The target was a bacterial P-II family nitrogen regulator, a member of a widespread family of nitrogen-signalling proteins. The binder was a nanobody, and both chains are numbered sequentially from their first residue.

Target sequence: MKLFVFICNKPEKMEEILEGFLEVGITGATIIDSLGMGRILATEVPIFAGLRKSFFGAATASNKTIISVIREPEKIQAAYHIIEEACGSLDDPGVGIAFTLPVESVKGLMPETE

Starting nanobody: QVQLVESGGGLVQAGDSLRLSCAASGRLGGTWRFAWFRQAPGKEREFVAAIKRYIDISYYADSVRGRFTISKDNAKNTVNLRMNSLKSEDTAIYYCAAIRRVIMSETILPEEVSYWGQGTQVTVSS

Computed backbone of the complex, before any changes:
């Protein structure tokens, strides 16, 4: 049982990702508005001075983070494939980062079949 | 745009086996399922089998369950239909299909298909 995390730098792809999650049986995902350090650095480093307005609007142009507790390893692999087809390779700049953490215990997890 | 090219059709005897293949190309992201349909002379196109693209789950029409096996190769973007114990009523044009919408049912209606292949003829003589 793992916590799946994707910090998504392409929030316009979120609907496609969530549709794919639903198709493979990932029904319990939470989306959090988030802000990456790279956007902050772009406003604080003089060679990127033209990006300050983007940081001030970060609440509307920020990245989004998906989290989901996933039981089955096959669904975790499916989640990676869905993300990479929607957003491009996670090895490419500007896509984001995905990882998993072990979940020691959980309460309130909904059954995957219902 | 997704392109689908079927191969492997032909003329066989009742009781024989046959393997169909479908090569998928183009922009495949957001394609949730592949399916096989068939159309016998004078009949409507009917669902045969489907497989989810991102997870290993397959569905079958009752008329083929236990005789046909759908499979996929994600590295080659191919979908295969192994047809065993063929009967004369399996004679049809077989179509590969790609589905880009989320479908809650196990079977797929023809109007839910996003892209069709050109079809390959399977003829089973008695």
């Amino acid at each position: 049982m793992k916590l799946f995390v994707f910090i998504c730098n392409k929030p316009e792809k979120m609907e496609e990702i969530l549709e794919g999650f639903l198709e493979v049986g990932i029904t319990g995902a939470t989306i959090i508005d988030s802000l990456g350090m790279g956007r902050i650095l772009a406003t604080e480093v003089p060679i990127f001075a033209g990006l300050r307005k983007s940081f001030f609007g970060a609440a509307t142009a920020s990245n989004k983070t998906i989290i989901s507790v996933i039981r089955e390893p096959e669904k975790i692999q499916a989640a990676y494939h869905i993300i990479e087809e929607a957003c491009g390779s996670l090895d490419d700049p500007g896509v984001g980062i995905a990882f998993t953490l072990p979940v020691e215990s959980v309460k309130g997890l909904m059954p995957e079949t219902e | 745009q997704v392109q689908l090219v079927e191969s492997g059709g032909g003329l066989v005897q009742a009781g024989d086996s046959l393997r169909l293949s479908c090569a998928a190309s183009g922009r495949l992201g957001g394609t949730w399922r592949f399916a096989w349909f068939r159309q016998a002379p004078g009949k409507e196109r009917e669902f045969v089998a489907a497989i989810k693209r991102y997870i290993d789950i397959s569905y079958y029409a009752d008329s083929v369950r236990g005789r046909f096996t759908i499979s996929k190769d994600n590295a080659k973007n191919t979908v295969n239909l192994r047809m065993n114990s063929l009967k004369s009523e399996d004679t049809a044009i077989y179509y590969c299909a790609a589905i880009r919408r989320v479908i809650m049912s196990e079977t797929i209606l023809p109007e839910e298909v996003s892209y069709w292949g050109q079809g390959t003829q399977v003829t089973v003589s008695s």

The nanobody sat against two helical stretches of the target. One ran from Glu16 to Val24, the other from Glu74 to Glu85. The surface was strongly acidic, with Glu16, Glu19, Glu23, Glu74 and Glu85 all close to the binder, but it also offered greasy patches at Leu22, Val24 and Ile82.

In the starting design, the first loop (CDR1) placed the binder's Trp32 on Glu16, Glu19, Gly20 and Glu23, while Arg33 paired its charge with Glu23. From the second loop (CDR2), Lys52 bridged to Glu23, Arg53 bridged to Glu85, Tyr54 lay on His81, Ile82 and Glu85, and Ile55 covered Val24, Glu74 and Lys75. Asp56 made a backbone hydrogen bond to Glu74, although the two side chains carry like charges. The third loop (CDR3) added Val102, against Glu19 and Leu22. All structures and binding effects described here, however plausible, were computed and not measured.

The first mutant, Gly30Arg/Ile55Leu/Val102Ile, changed all three loops at once. In the starting design, Gly30 made a backbone hydrogen bond to the target's Glu16, and Ile55 and Val102 made the greasy contacts described above. The binding outcome, with the starting design as the point of comparison, was a large predicted loss, and none of the changes was kept. The model gave no dependable pose, so the new contacts were unknown and the loss could not be assigned to any one change.

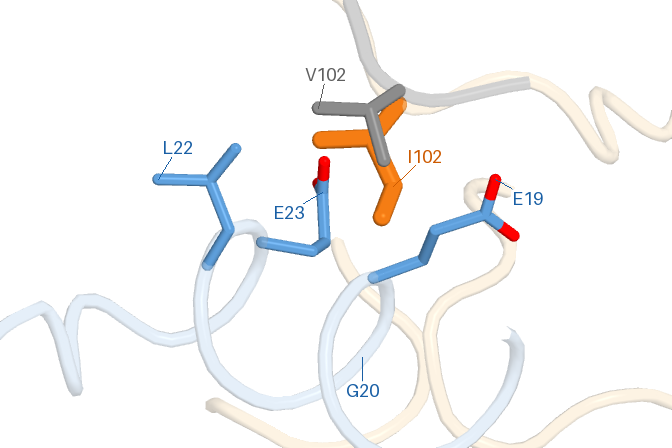
Val102Ile laid onto the earlier pose near target residues Glu19, Gly20, Leu22 and Glu23, with the old side chain gray, the new one orange and the target blue. These views use one predicted model apiece and draw its polar contacts as dashes; the text counts only contacts that most of the models share.

The next mutant was Tyr54Phe/Ile57Val/Ile103Tyr. Tyr54 packed against His81, Ile82 and Glu85 and hydrogen-bonded to Glu85; Ile57 had no steady contact with the target, and Ile103 only grazed Glu23. As for the result, the binder ended up plainly better in predicted binding, and all three changes were carried forward. Phe54 kept the packing but gave up the hydrogen bond, while the unchanged Trp32 now also reached Ile82. The aromatic face of residue 54 may have mattered more than its hydroxyl, though the three changes were not separated.

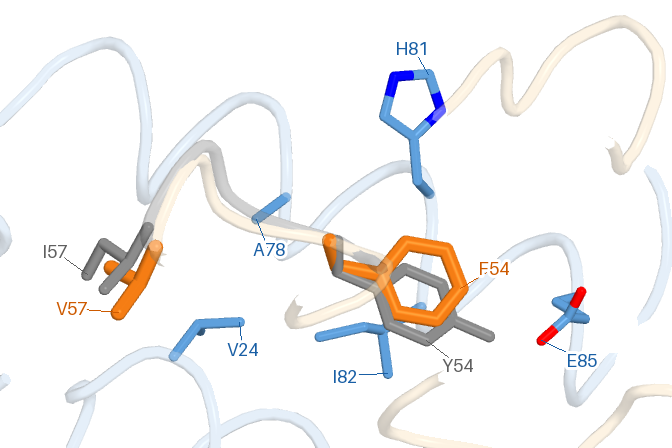
Tyr54Phe and Ile57Val, with target residues Val24, Ala78, His81, Ile82 and Glu85.

Phe54Leu then tested that position alone, replacing the ring that lay on His81, Ile82 and Glu85 with a branched aliphatic chain. Put simply, this change was predicted to make the binder hold the target much less tightly, and Phe54 stayed. No reliable pose was obtained. Leucine is greasy but not aromatic, so the loss suggests that a ring was needed here, not just any hydrophobic group.

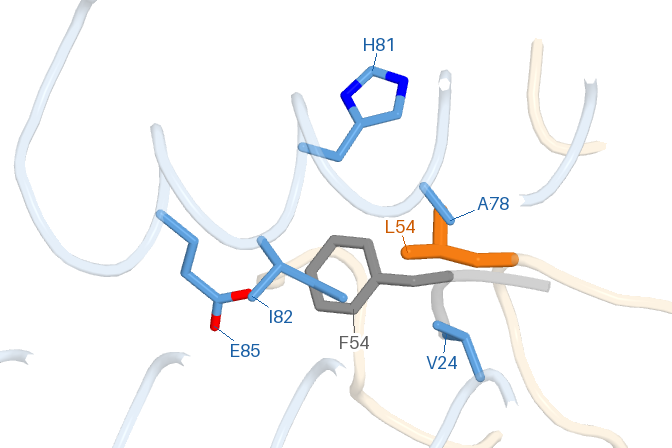
Phe54Leu, with target residues Val24, Ala78, His81, Ile82 and Glu85.

Gly29Asn gave a side chain to a CDR1 glycine that had made only slight contact with Glu16 and Glu85. The change appeared to improve predicted binding plainly, and it joined the best design so far. Asn29 hydrogen-bonded to Glu16 and to the backbone of Glu85, linking the two helical stretches, although Trp32 lost its contact with Ile82. A small polar side chain probably suited this spot because it could satisfy both partners.

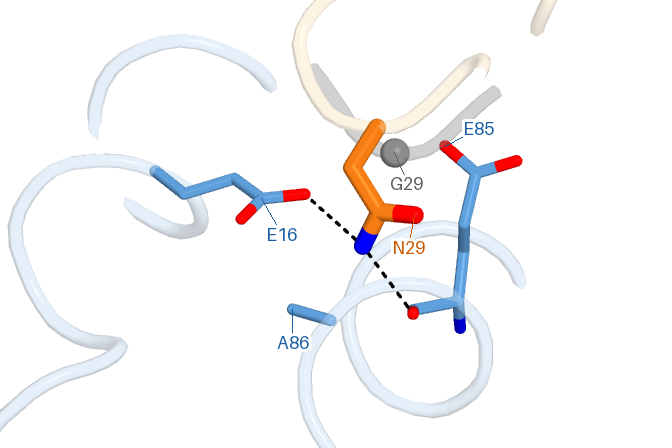
Gly29Asn, with target residues Glu16, Glu85 and Ala86.

The mutant Phe54His/Ile55Phe/Tyr103Leu altered two neighbours in CDR2 and one residue in CDR3. Phe54 covered His81, Ile82 and Glu85, Ile55 lay on Val24 and Glu74, and Tyr103 just reached Glu23. The predicted binding outcome, against the best design so far, was a large loss, and the changes were dropped. The model could not place the mutant with confidence, and nothing showed which change was to blame.

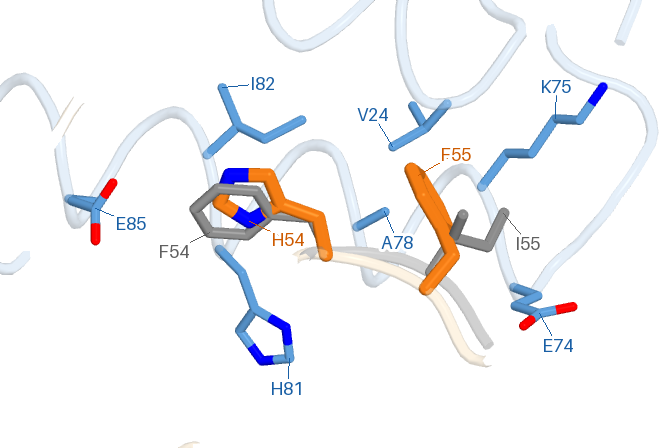
Phe54His and Ile55Phe laid onto the earlier pose, near target residues Val24, Glu74, Lys75, Ala78, His81, Ile82 and Glu85.

Gly30Pro changed the glycine whose backbone was hydrogen-bonded to Glu16. With this change, the binder ended up far worse in predicted binding, and Gly30 was retained. The pose was too uncertain to read contacts from. Proline stiffens the backbone, which may not have suited a residue that met the target through its backbone.

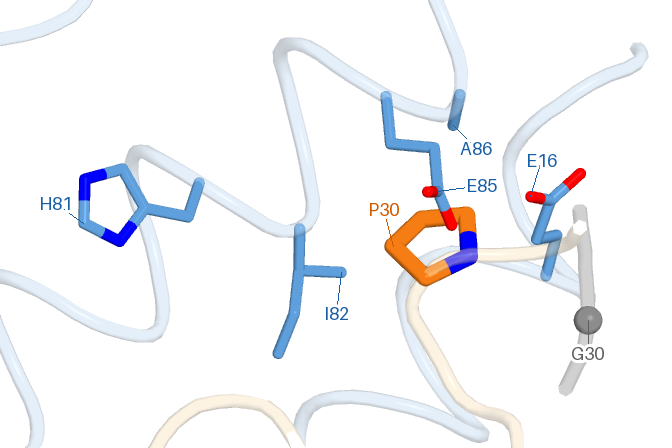
Gly30Pro laid onto the earlier pose, near target residues Glu16, His81, Ile82, Glu85 and Ala86.

Gly30Arg put a long, positively charged side chain at the same position, again in place of the glycine with the backbone hydrogen bond to Glu16. Put simply, the change was predicted to make this binder stick to the target much less tightly, and it was not kept. Arginine's charge is opposite to that of the nearby glutamates, so charge alone did not account for the result. With no trustworthy pose, the cause remained open.

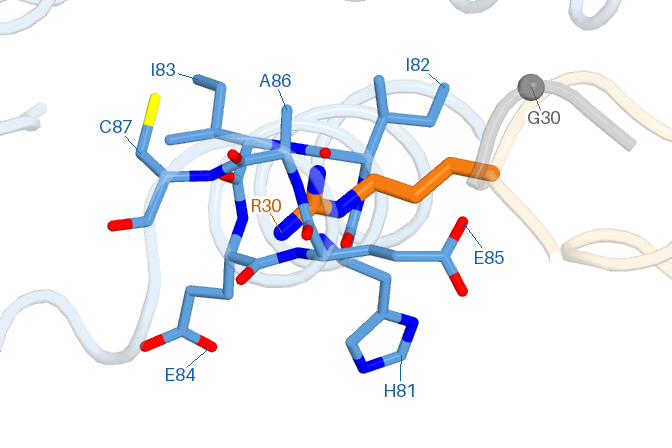
Gly30Arg laid onto the earlier pose, near target residues from His81 to Cys87.

Glu106Asp shortened an acidic side chain in CDR3 that had no steady contact with the target. It appeared to have no real effect on predicted binding, and the best design so far stayed as it was. Asp106 made no steady contact either. The charge was unchanged and the site lay away from the interface, which fits the flat result.

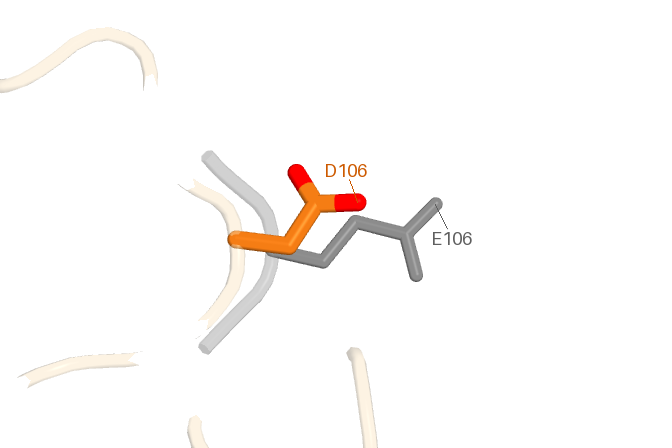
Glu106Asp, with no target residue close enough to be drawn.

Asn29Ser/Trp32Tyr/Phe54His changed three contact residues together: Asn29, bonded to Glu16 and the backbone of Glu85; Trp32, spread over Glu16, Glu19, Gly20 and Glu23; and Phe54, on His81, Ile82 and Glu85. The binding outcome was a large predicted loss relative to the best design so far, which was left unchanged. No confident arrangement emerged, and the separate contributions could not be told apart.

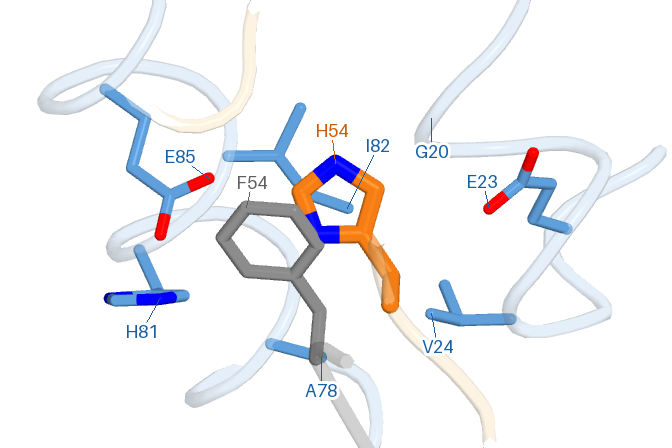
Phe54His, with target residues Gly20, Glu23, Val24, Ala78, His81, Ile82 and Glu85.

Leu28Tyr/Asn29Ser/Trp32Phe stayed within CDR1. Leu28 lightly touched Glu85, while Asn29 and Trp32 held the contacts just described. The binder ended up binding far worse by prediction, and the three changes were discarded. The pose was again unreliable, so the loss belonged to the set as a whole.

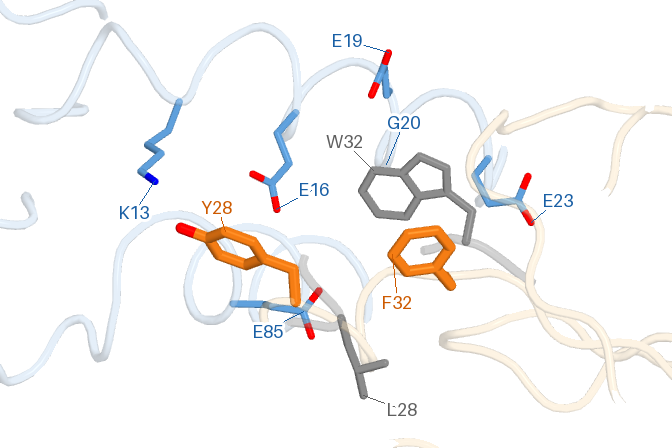
Trp32Phe and Leu28Tyr laid onto the earlier pose, near target residues Lys13, Glu16, Glu19, Gly20, Glu23 and Glu85.

Asn29Ser/Gly30Arg/Tyr103Ile combined a shorter polar group for Asn29, a charged chain for Gly30 and an aliphatic one for Tyr103, which met Glu23 only weakly. Put simply, the mutant was expected to hold the target much less tightly, and nothing was carried over. Its contacts could not be modelled with confidence. Gly30Arg alone had already been predicted to cost a great deal in this background, so it may have been enough to explain the loss.

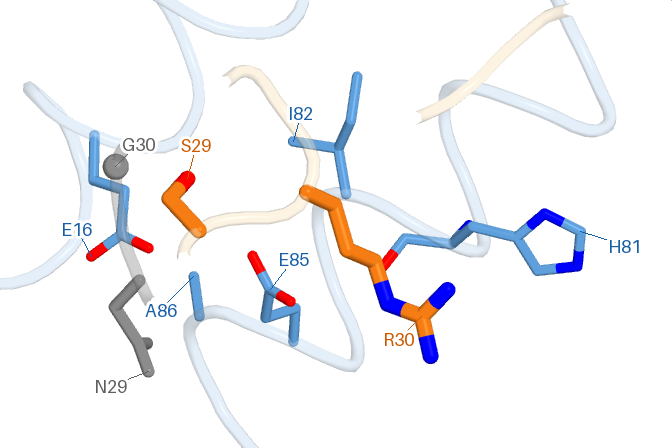
Gly30Arg and Asn29Ser laid onto the earlier pose, near target residues Glu16, His81, Ile82, Glu85 and Ala86.

Trp32Arg exchanged the broad ring system on Glu16, Glu19, Gly20 and Glu23 for a positive charge. The change appeared to impair predicted binding plainly, and Trp32 stayed. Arg32 formed a salt bridge with Glu85, hydrogen-bonded to the backbone of Glu16 and packed on Glu23, but Asn29 lost its hydrogen bond to Glu16. The new charge pairing probably did not repay the lost aromatic coverage.

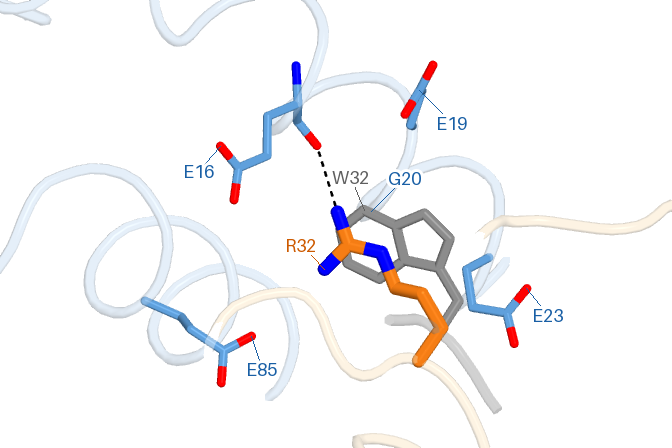
Trp32Arg, with target residues Glu16, Glu19, Gly20, Glu23 and Glu85.

Arg33Ser removed the side chain that both packed on Glu23 and formed a salt bridge with it. The binding outcome, compared with the best design so far, was a plain predicted loss, and Arg33 was kept. Ser33 hardly met Glu23, although the binder's Lys52 now formed a salt bridge there. Serine is short and uncharged, and the help from Lys52 was apparently not enough to compensate.

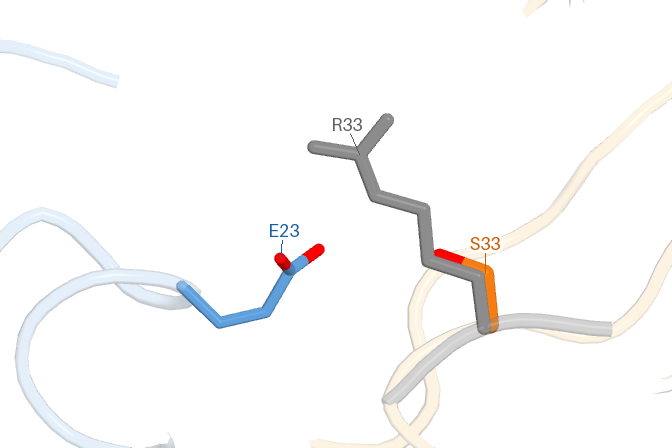
Arg33Ser, with target residue Glu23.

Leu28Tyr was then made alone, at the edge of the interface where Leu28 brushed Glu85. The binder ended up far worse in predicted binding, and Leu28 was retained. No dependable pose was available. The larger, more polar tyrosine may have been poorly accommodated, but the contacts could not confirm this.

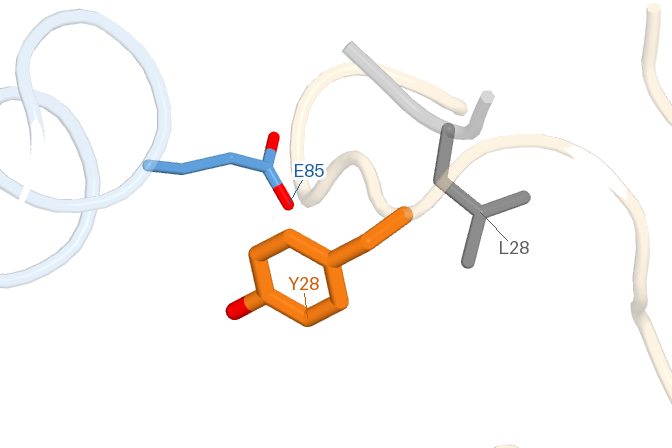
Leu28Tyr laid onto the earlier pose, near target residue Glu85.

Trp32Tyr/Phe54Tyr/Met104Phe altered both main aromatic contacts, Trp32 on the first helical stretch and Phe54 on the second, together with Met104, which had no steady contact. Put simply, this mutant was predicted to stick to the target much less tightly, and the best design so far stood. The pose was not trustworthy, and the three effects remained entangled.

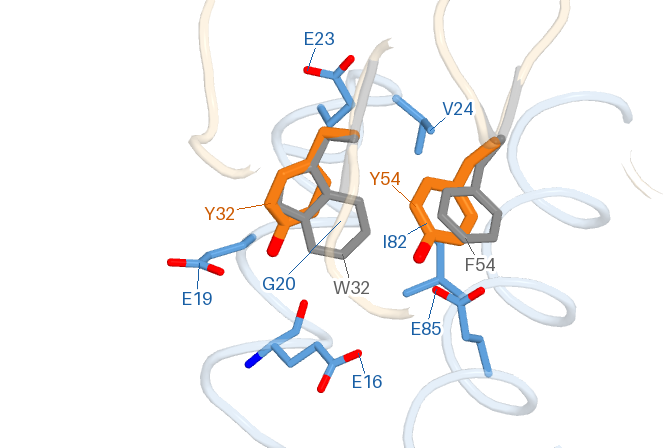
Trp32Tyr and Phe54Tyr laid onto the earlier pose, near target residues Glu16, Glu19, Gly20, Glu23, Val24, Ile82 and Glu85.

Asn29Ser/Trp32Phe/Phe54Tyr again changed three contact residues: the doubly hydrogen-bonded Asn29, the broad Trp32 and the ring of Phe54. It appeared to impair predicted binding severely, and none of it was kept. Yet Ser29 preserved both hydrogen bonds and packed on Glu85, and Tyr54 kept its packing and bonded to Glu85. Phe32 lost only the contact with Glu16. That smaller ring may have contributed, but the contacts did not explain so large a loss.

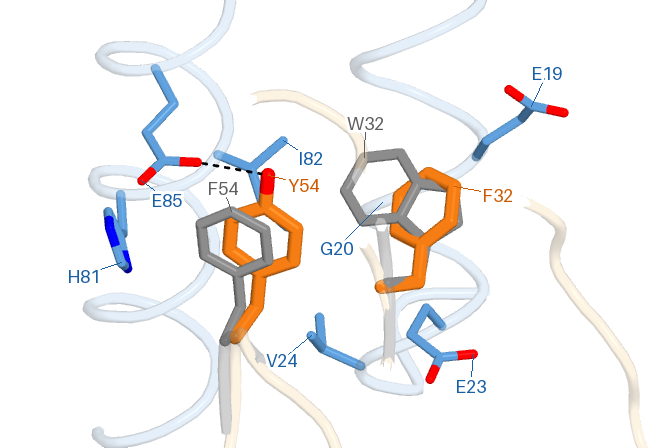
Phe54Tyr and Trp32Phe, with target residues Glu19, Gly20, Glu23, Val24, His81, Ile82 and Glu85.

Gly30Arg/Thr31Ile/Glu106Asp brought Arg30 back in new company. Gly30 still had its backbone hydrogen bond to Glu16, while Thr31 and Glu106 had no steady contact with the target. The predicted binding outcome was a plain gain over the best design so far, and all three changes were carried forward. Arg30 formed salt bridges with Glu15 and Glu19 and packed on Glu16, a natural match of opposite charges. Ile31 and Asp106 still touched nothing steadily. Arg30 had failed alone and Asp106 had been neutral alone, so Ile31 may have helped, but its contacts did not show how.

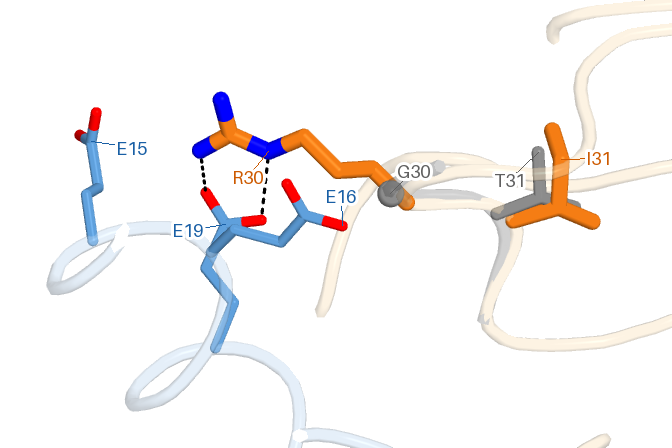
Gly30Arg and Thr31Ile, with target residues Glu15, Glu16 and Glu19.

Arg30Gly/Ile31Thr/Phe54Tyr reversed two of those changes, removing Arg30 from its acidic partners, and restored the starting tyrosine at position 54. The binder ended up binding far worse by prediction, and the changes were rejected. Gly30 regained its backbone hydrogen bond to Glu16 and Tyr54 its hydrogen bond to Glu85. However, Asn29 lost its bond to the backbone of Glu85, and Trp32 lost a hydrogen bond to Glu19. Losing Arg30's charge pairing probably hurt, though Tyr54 came with it.

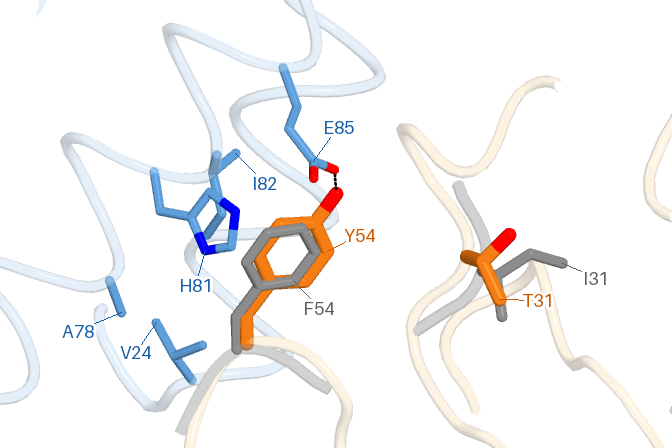
Phe54Tyr and Ile31Thr, with target residues Val24, Ala78, His81, Ile82 and Glu85.

Trp32Phe finally stood alone. Trp32 packed on Glu16, Glu19, Gly20 and Glu23 and hydrogen-bonded to Glu19. Put simply, the change was predicted to make the binder hold the target much less tightly, and Trp32 remained. Phe32 still lay on Glu19, Gly20 and Glu23 but lost the contact with Glu16 and the hydrogen bond. Phenylalanine is smaller and has no polar group on its ring, which fits both losses.

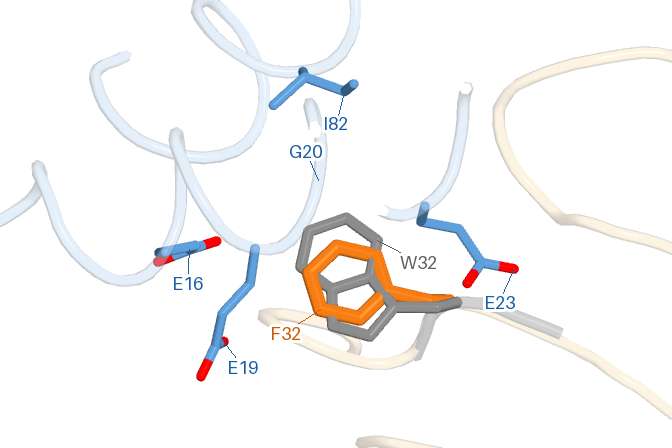
Trp32Phe, with target residues Glu16, Glu19, Gly20, Glu23 and Ile82.

The overall best was therefore the design carrying Gly29Asn, Gly30Arg, Thr31Ile, Tyr54Phe, Ile57Val, Ile103Tyr and Glu106Asp, predicted to bind far better than the starting nanobody.

Final nanobody: QVQLVESGGGLVQAGDSLRLSCAASGRLNRIWRFAWFRQAPGKEREFVAAIKRFIDVSYYADSVRGRFTISKDNAKNTVNLRMNSLKSEDTAIYYCAAIRRVYMSDTILPEEVSYWGQGTQVTVSS

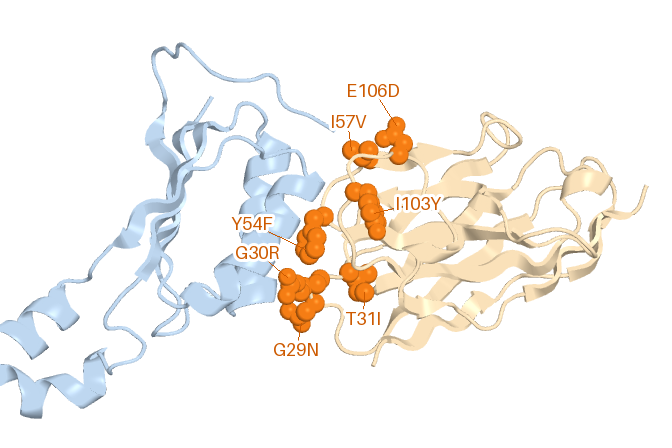
The whole final complex, with the target pale blue, the binder pale orange and the side chains that differ from the start shown as orange spheres.

Taken together, the predictions favored a binder that met this acidic, two-part surface with positive charge around a firm aromatic core. Position 32 called for tryptophan: phenylalanine and arginine each failed there alone. Position 54 called for an aromatic ring, since leucine failed alone. Phenylalanine was favored over tyrosine there, but the two were only ever exchanged alongside other changes. Asparagine at 29 was a gain by itself, linking Glu16 to the backbone of Glu85.

Arginine at 33 was worth keeping for Glu23. Arginine at 30 suited Glu15 and Glu19, but it was favored only together with Ile31 and Asp106, so opposite charge was no guarantee of success. Lys52 and Arg53 also faced glutamates, though neither was varied. Ile55 and Val102 supplied greasy contacts, and their replacements were tried only in combinations that lost.

The clearest things to avoid were proline at 30, tyrosine at 28, and trading the large aromatic at 32 for a smaller ring or a bare charge. Position 106, away from the interface, tolerated a conservative change and offered little to gain.